Q: A methionine on a helix of the target, the beta subunit of a gammaproteobacterial aromatic-ring-hydroxylating dioxygenase, faces a 73-residue minibinder.

The target sequence is MTAARSPLTRASEVPYEALCQFLYQEARLLDQRKFDEWNDLFAEGGMYWIPLAEDQEDPVNHLSLAYEDSMMRQVRINRLNHDRAWSQKPRSRTSHTVSAIVVESVCEASNQLVVGSAFTVAEWRSFGHRTFAGLYTHTLQISDGRLQIVEKRVDLIDSAEAFEPIEVFI

The starting binder is SDMILYRFVLTESKYIEGNKEALKELLEDLMEVGDKSTDELISTLTKALKKEKDKDNQEMAKKIIEFIKKELQ

Here is the predicted structure of the unmutated complex.
Amino acid sequence: MTAARSPLTRASEVPYEALCQFLYQEARLLDQRKFDEWNDLFAEGGMYWIPLAEDQEDPVNHLSLAYEDSMMRQVRINRLNHDRAWSQKPRSRTSHTVSAIVVESVCEASNQLVVGSAFTVAEWRSFGHRTFAGLYTHTLQISDGRLQIVEKRVDLIDSAEAFEPIEVFI
Amino acid sequence: SDMILYRFVLTESKYIEGNKEALKELLEDLMEVGDKSTDELISTLTKALKKEKDKDNQEMAKKIIEFIKKELQ
């Protein structure tokens, strides 16, 4: 199968393999702690969202586990990279696994596509592991020949029962 | 936008509950990255609080605003 040789221009023409590479690269950036590069995958105004409940549709009027624009993601990035002595928190390490990647929809008018996937994240912290699992929903746009994240929605299988902070990006 | 920032602050504060040093660090970074003064942050949180309907969230927000006034001015 011949891949397109021109830059990405139309959401309907994005090869499936390109979507897989994008999601795998996102996971690699997070696991390599290249958080600034990860943040740059987002479109202007793009949101990172972990709703508290699976059927939650209103992140503005209800609490979420995370609902972060570029500035808020940068604040968290600063904390993840923080090395001030009074912090004393060891750096967490993660392993992201992404699978079951499915194109859910394509919108020609907005030049966007919605991609669903399954994930597992292992987080290593001092004195323990934590495991996250669930479904991603990525709303992606094509701009300047590349994919950009308009919204990354993370539906955790245990979101309603979460008692501990989620410090890492999922 | 005021409500989104307000929700971020509440969510992060809930996860770091009981760690005043972490809360101070969060708020200082937010002001620096967002290019906001202490007064601007207080104003934004106060405006959003007026729209808050959940009593537990109202109480948490009031405590955070008082923390900013006492510890970050």
């Amino acid at each position: 199968m011949t891949a397109a040789r021109s830059p990405l221009t139309r959401a309907s023409e994005v090869p499936y393999e390109a979507l897989c590479q994008f999601l795998y690269q996102e996971a690699r950036l997070l696991d390599q702690r290249k958080f600034d590069e990860w943040n740059d995958l987002f479109a202007e105004g793009g949101m990172y969202w972990i709703p508290l409940a699976e059927d939650q549709e209103d992140p503005v009027n209800h609490l979420s586990l995370a609902y972060e624009d570029s500035m808020m993601r940068q604040v968290r990035i600063n904390r993840l990279n923080h090395d001030r002595a009074w912090s004393q928190k060891p750096r967490s390490r993660t392993s992201h696994t992404v699978s079951a990647i499915v194109v859910e929809s394509v919108c020609e008018a907005s030049n966007q596509l919605v991609v669903g996937s399954a994930f597992t994240v292992a987080e290593w912290r001092s004195f323990g592991h934590r495991t996250f699992a669930g479904l991603y929903t990525h709303t992606l746009q094509i701009s300047d020949g590349r994919l950009q994240i308009v919204e990354k929605r993370v539906d955790l299988i245990d979101s309603a029962e979460a008692f501990e902070p989620i410090e890492v990006f999922i | 936008s005021d409500m989104i920032l307000y929700r971020f602050v509440l969510t992060e504060s809930k996860y770091i509950e009981g760690n005043k040093e972490a809360l101070k660090e969060l708020l200082e970074d937010l002001m620096e990255v967002g290019d906001k003064s202490t007064d601007e942050l207080i104003s934004t949180l106060t405006k959003a609080l007026k729209k808050e309907k959940d009593k537990d969230n109202q109480e948490m927000a009031k405590k955070i605003i008082e923390f900013i006034k006492k510890e970050l001015q």

What surrounds that methionine?

A: Target Met72 meets Ile4, Leu5 and Phe8 of the binder's first helix, while Val33 in the binder's second helix rests against target Met71, Gln74 and Val75. All structures and binding effects here are computed, not measured.

Q: Each trial alters the best binder so far, the parent sequence. Take p.Ile4Val/p.Arg7Asn/p.Phe8Ile/p.Glu12Asp. Ile4 touches target Tyr67 and Met72, Arg7 hydrogen-bonds to target Val60's backbone, Phe8 covers target Glu68, Met72 and Val75, and Glu12 forms salt bridges with target Arg76 and Arg79. Does this variant retain less affinity?

A: Yes, far less is predicted. No reliable bound arrangement emerges, so the loss cannot be traced to one replacement.

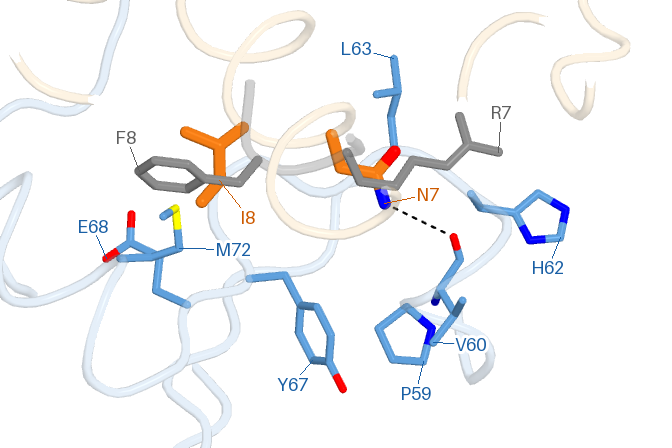
Binder p.Arg7Asn and p.Phe8Ile near target Val60 and Met72, with old side chains gray, new ones orange and target residues blue. Only one of the repeated predictions is pictured each time, with dashes for its possible hydrogen bonds; the text goes by what most predictions agree on, which may be fewer bonds.

Q: Evaluate p.Leu26Phe, where the second-helix leucine only grazes target Val75 and Arg79.

A: Predicted affinity increases, and this becomes the parent sequence. Phe26 settles against target Val75, and binder Asp29 gains a hydrogen bond to target Asn78. The larger ring probably fills space that leucine leaves open.

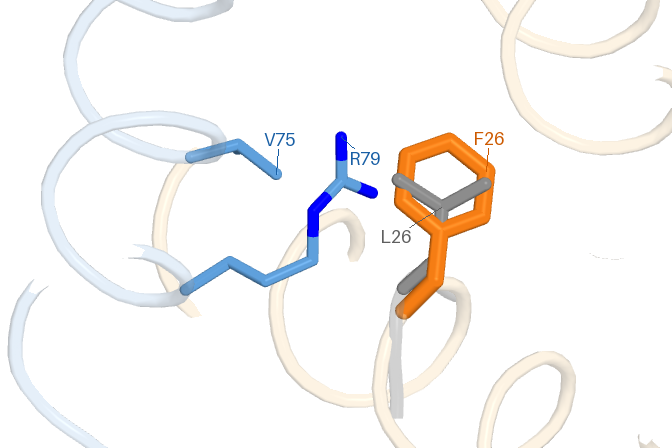
Binder p.Leu26Phe beside target Val75 and Arg79.

Q: First-helix Tyr15 leans on target Pro165. Does p.Tyr15Phe enhance affinity?

A: No, modelled affinity is comparable, so tyrosine stays. Phenylalanine touches target Arg79, Pro165, Ile166 and Glu167 without benefit, and the hydroxyl appears dispensable.

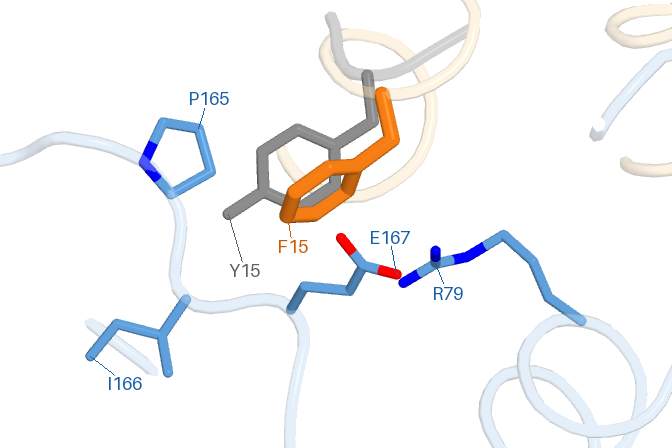
Binder p.Tyr15Phe near target Arg79 and Pro165, with the old binder overlaid on the new pose.

Q: Binder Arg7 bonds to target Val60's backbone and touches target His62. What is the impact of p.Arg7Asn alone?

A: Computed binding strength increases, and the replacement is kept. Asn7 preserves the hydrogen bond and lies against target Leu63, while binder Glu25 loses contact with target Arg84. A shorter side chain may make that bond at less cost in flexibility.

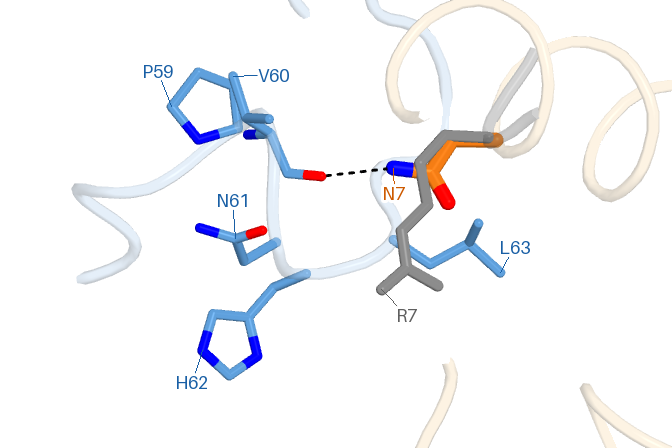
Binder p.Arg7Asn beside target Val60, His62 and Leu63.

Q: Assume p.Tyr15Gln removes the ring resting on target Pro165. Is binding predicted to drop?

A: No, it is predicted to stay level, and the parent sequence stands. Glutamine also reaches that proline, suggesting the contact needs no aromatic ring.

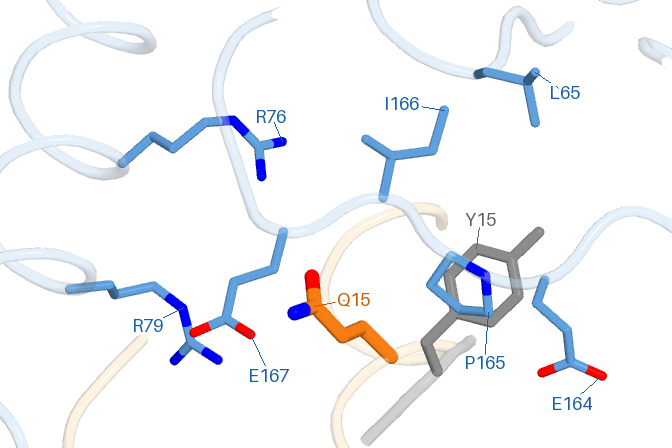
Binder p.Tyr15Gln near target Leu65, Pro165 and Ile166.

Q: Second-helix Asp29 hydrogen-bonds to target Asn78. Weaker or stronger with p.Asp29Ile?

A: Neither, by prediction, so aspartate remains. Ile29 meets target Val75, and binder Phe26 gains contact with target Arg79. Added packing plausibly offsets the lost hydrogen bond.

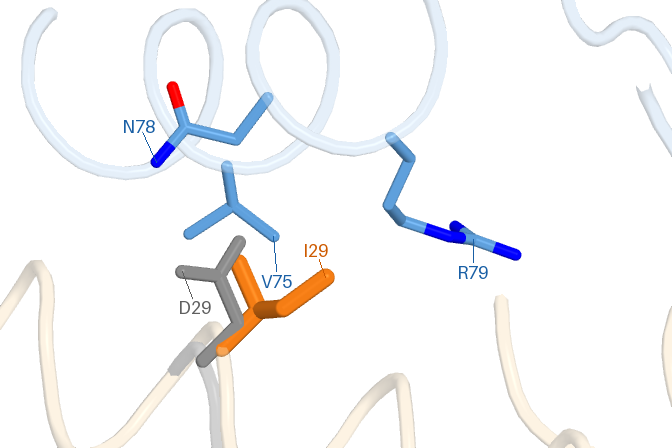
Binder p.Asp29Ile beside target Val75, Asn78 and Arg79.

Q: Consider p.Met3Leu/p.Ile4Val/p.Asn7Thr/p.Glu25Arg. Met3 and Ile4 touch target Val60, Asn7 bonds to its backbone, and Glu25 has no stable partner. Is less affinity retained?

A: Yes, less is predicted, and the set is dropped. Leu3 shifts to target Asn61, His62 and Leu63, Val4 leaves target Val60, Arg25 reaches target Trp86, and binder Tyr15 bonds to target Glu167. Binder positions 7 and 11 lose their hydrogen bonds to the backbone of target Val60 and Ser64, which may outweigh the gains.

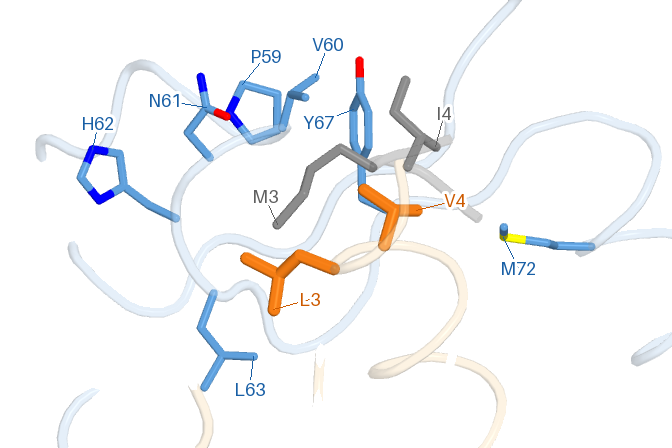
Binder p.Ile4Val and p.Met3Leu near target Val60, Leu63, Tyr67 and Met72.

Q: Evaluate p.Glu25Asp, at that unpartnered second-helix position.

A: No discernible effect on affinity is predicted, and glutamate stays. Aspartate keeps the charge and likewise finds no lasting contact.

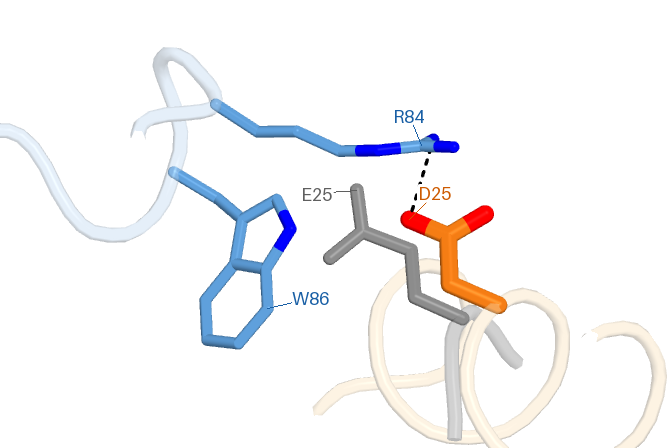
Binder p.Glu25Asp with target Arg84 and Trp86.

Q: Binder Ile4 sits against target Val60, Tyr67 and Met72. Does p.Ile4Val alone enhance affinity?

A: No, computed affinity is comparable, so isoleucine remains. Valine keeps the same partners, making it an unlikely sole cause of the earlier losses.

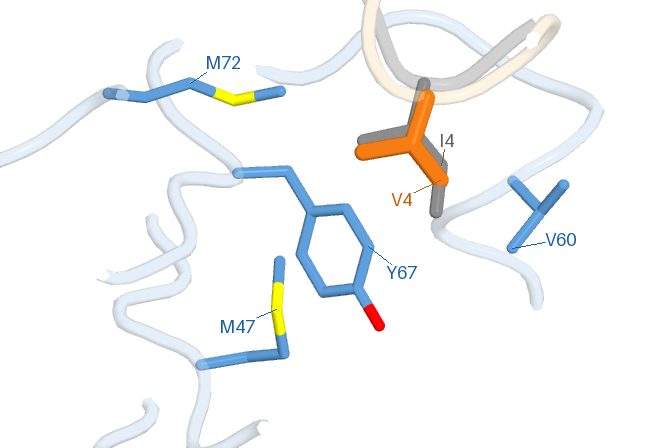
Binder p.Ile4Val among target Val60, Tyr67 and Met72.

Q: Identify the impact of p.Ser13Ala, where the first-helix serine makes no consistent target contact.

A: Modelled binding strength is unaffected, and the replacement is set aside. Alanine also lies outside the interface.

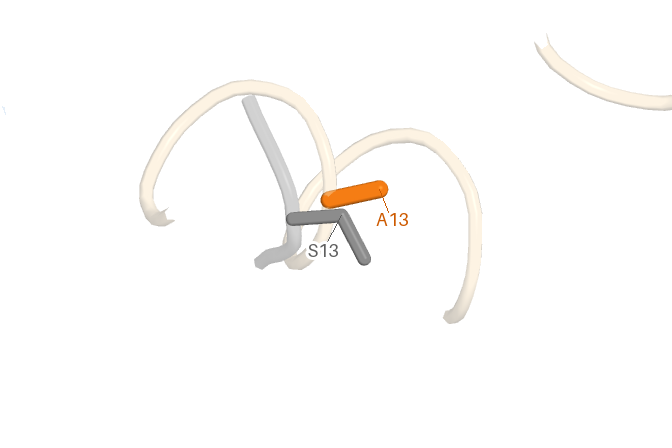
Binder p.Ser13Ala, with no target residue near enough to draw.

Q: Second-helix Leu23 also lacks a target partner. With p.Leu23Phe, is binding expected to drop?

A: No, it is expected to hold level, so leucine stays. The ring finds no partner, and a new contact between binder Ala22 and target Trp86 brings no evident benefit.

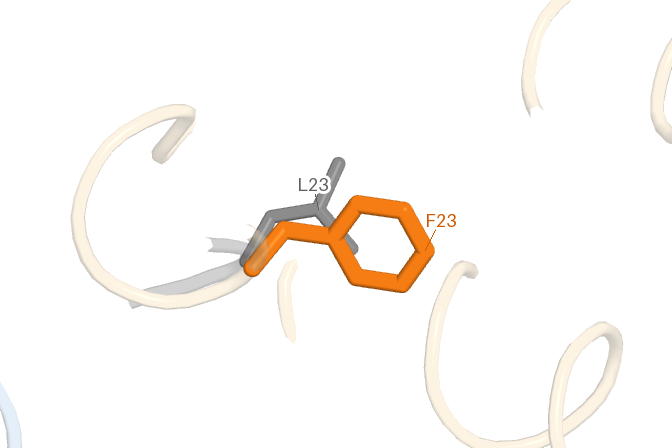
Binder p.Leu23Phe, with no target residue within drawing range.

Q: Ser1, at the binder's tip, brushes target Val60. Weaker or stronger with p.Ser1Asp?

A: Neither is predicted, and serine remains. Aspartate makes no persistent contact, and there is probably little to lose here.

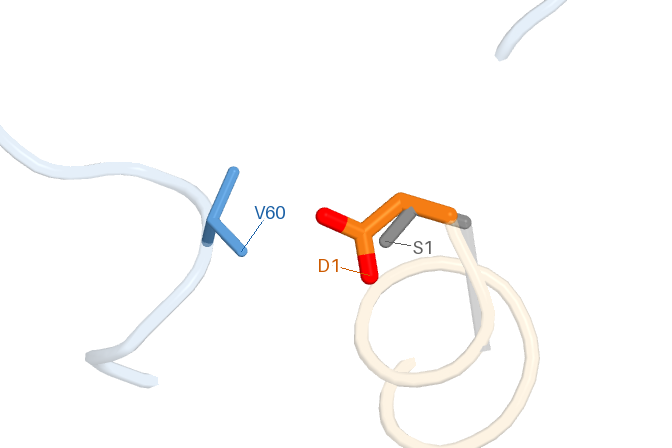
Binder p.Ser1Asp with target Val60.

Q: First-helix Leu5 lies against target Met72. Does p.Leu5Asp retain less affinity?

A: Yes, it is predicted to retain less, so leucine stays. Asp5 still touches the methionine but sits near target Asp69. Charge repulsion and a poorer match to the nonpolar methionine are both plausible causes.

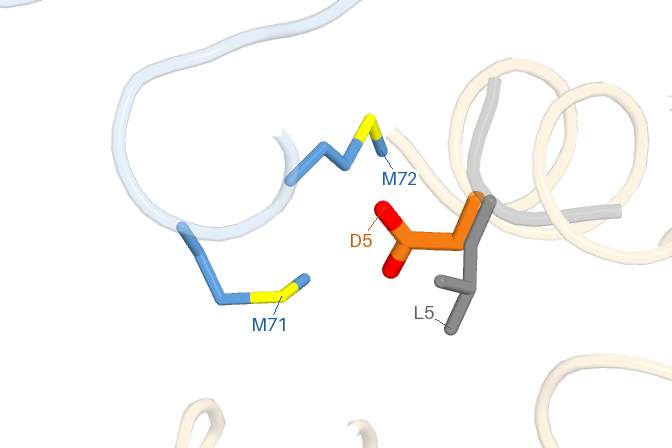
Binder p.Leu5Asp beside target Met71 and Met72.

Q: Evaluate p.Met3Arg/p.Tyr15Gln/p.Glu25Asp/p.Asp29Ile. Met3 touches target Val60, Tyr15 meets target Pro165, Glu25 is unpartnered, and Asp29 bonds to target Asn78.

A: Predicted affinity increases, giving a new parent sequence. Arg3 and Gln15 keep those contacts, Gln15 adds a hydrogen bond to target Ile166's backbone, and Asp25 skims target Arg84. Ile29 covers target Val75, Asn78 and Arg79, while binder Phe26 and Leu30 gain contact with target Arg79 and Val75, respectively. The new bond and broader packing may act together. However, p.Met3Arg is untested alone and the others are individually neutral, so no single replacement earns the credit.

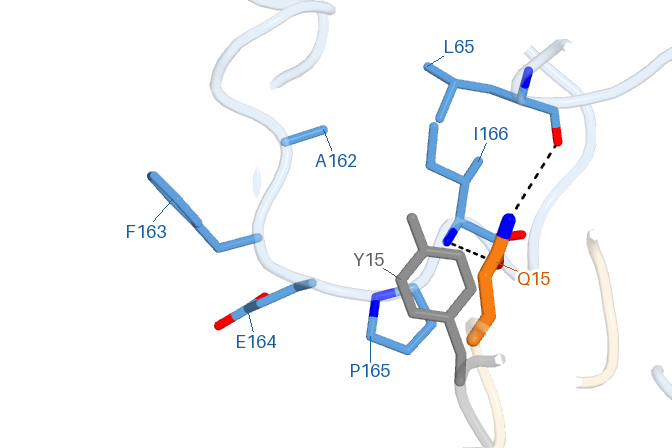
Binder p.Tyr15Gln beside target Leu65, Pro165 and Ile166.

Q: Take p.Phe8Lys/p.Glu12Asp/p.Ile16Val/p.Phe26Pro. Both phenylalanines touch target Val75, Glu12 pairs with target Arg76 and Arg79, and Ile16 grazes the latter. Is affinity enhanced?

A: No, predicted affinity is greatly diminished, and the set is discarded. Lys8 forms a salt bridge with target Glu68 but approaches the like-charged target Arg76. Asp12 and Pro26 scarcely reach target Arg79, and Val16 has no partner. Binder Ile4 and Leu30 lose target Met72 and Met71, respectively, though binder Leu10 gains target Leu63. Lost rings, the lost Glu12 salt bridges and a proline within a helix could all contribute.

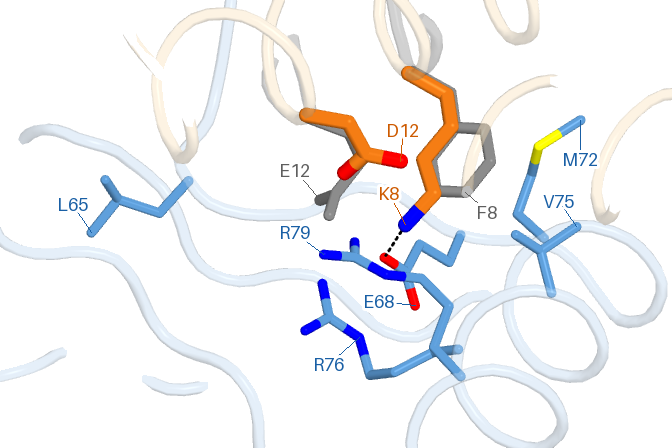
Binder p.Phe8Lys and p.Glu12Asp near target Glu68, Met72, Arg76 and Arg79.

Q: Identify the impact of p.Lys36Met, at a binder loop residue without a regular target contact.

A: Computed binding strength is unaffected, so lysine stays. Methionine does not engage the target either.

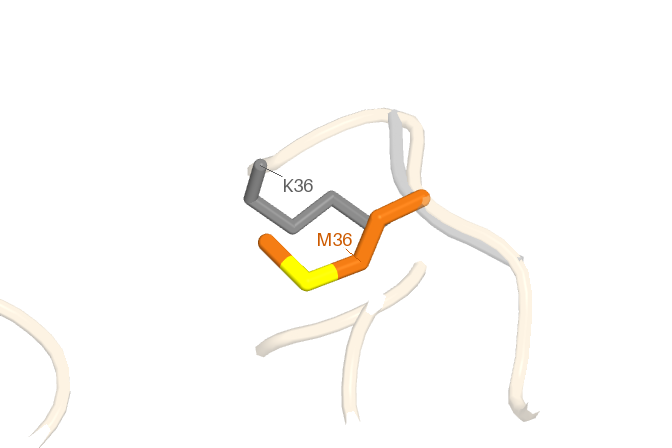
Binder p.Lys36Met, with no target residue close enough to show.

Q: Which design comes out best?

A: The one carrying p.Met3Arg/p.Arg7Asn/p.Tyr15Gln/p.Glu25Asp/p.Leu26Phe/p.Asp29Ile, predicted to bind far better than the start, with a confidently modelled interface.

Its sequence is SDRILYNFVLTESKQIEGNKEALKDFLEILMEVGDKSTDELISTLTKALKKEKDKDNQEMAKKIIEFIKKELQ

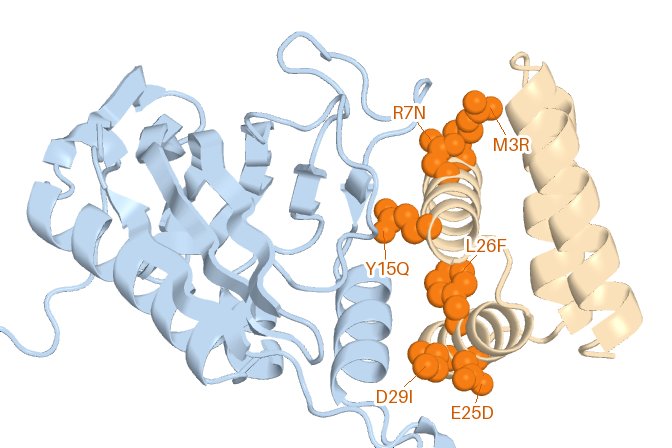
The whole final complex, with the target pale blue, the binder pale orange and side chains differing from the start as orange spheres.

Q: What does this target want from a binder?

A: The predictions favor nonpolar cover over target Met71, Met72 and Val75, supplied by binder Ile4, Leu5, Phe8, Phe26, Ile29, Leu30 and Val33. Phenylalanine outperforms leucine at position 26, while valine suffices at 4.

Around that patch, they favor neutral polar side chains that hydrogen-bond to the target's backbone: binder Asn7, Thr11 and Gln15 to target Val60, Ser64 and Ile166, respectively, although position 15 also accepts aromatic rings. Binder Glu12 appears to have the charge and reach for target Arg76 and Arg79.

They disfavor aspartate at binder position 5. On evidence from combined replacements only, they also argue against losing the backbone bonds, removing the Phe8 ring, shortening Glu12 or placing proline at 26. The single replacements tried at peripheral binder positions 1, 13, 23, 25 and 36 leave predicted binding about the same.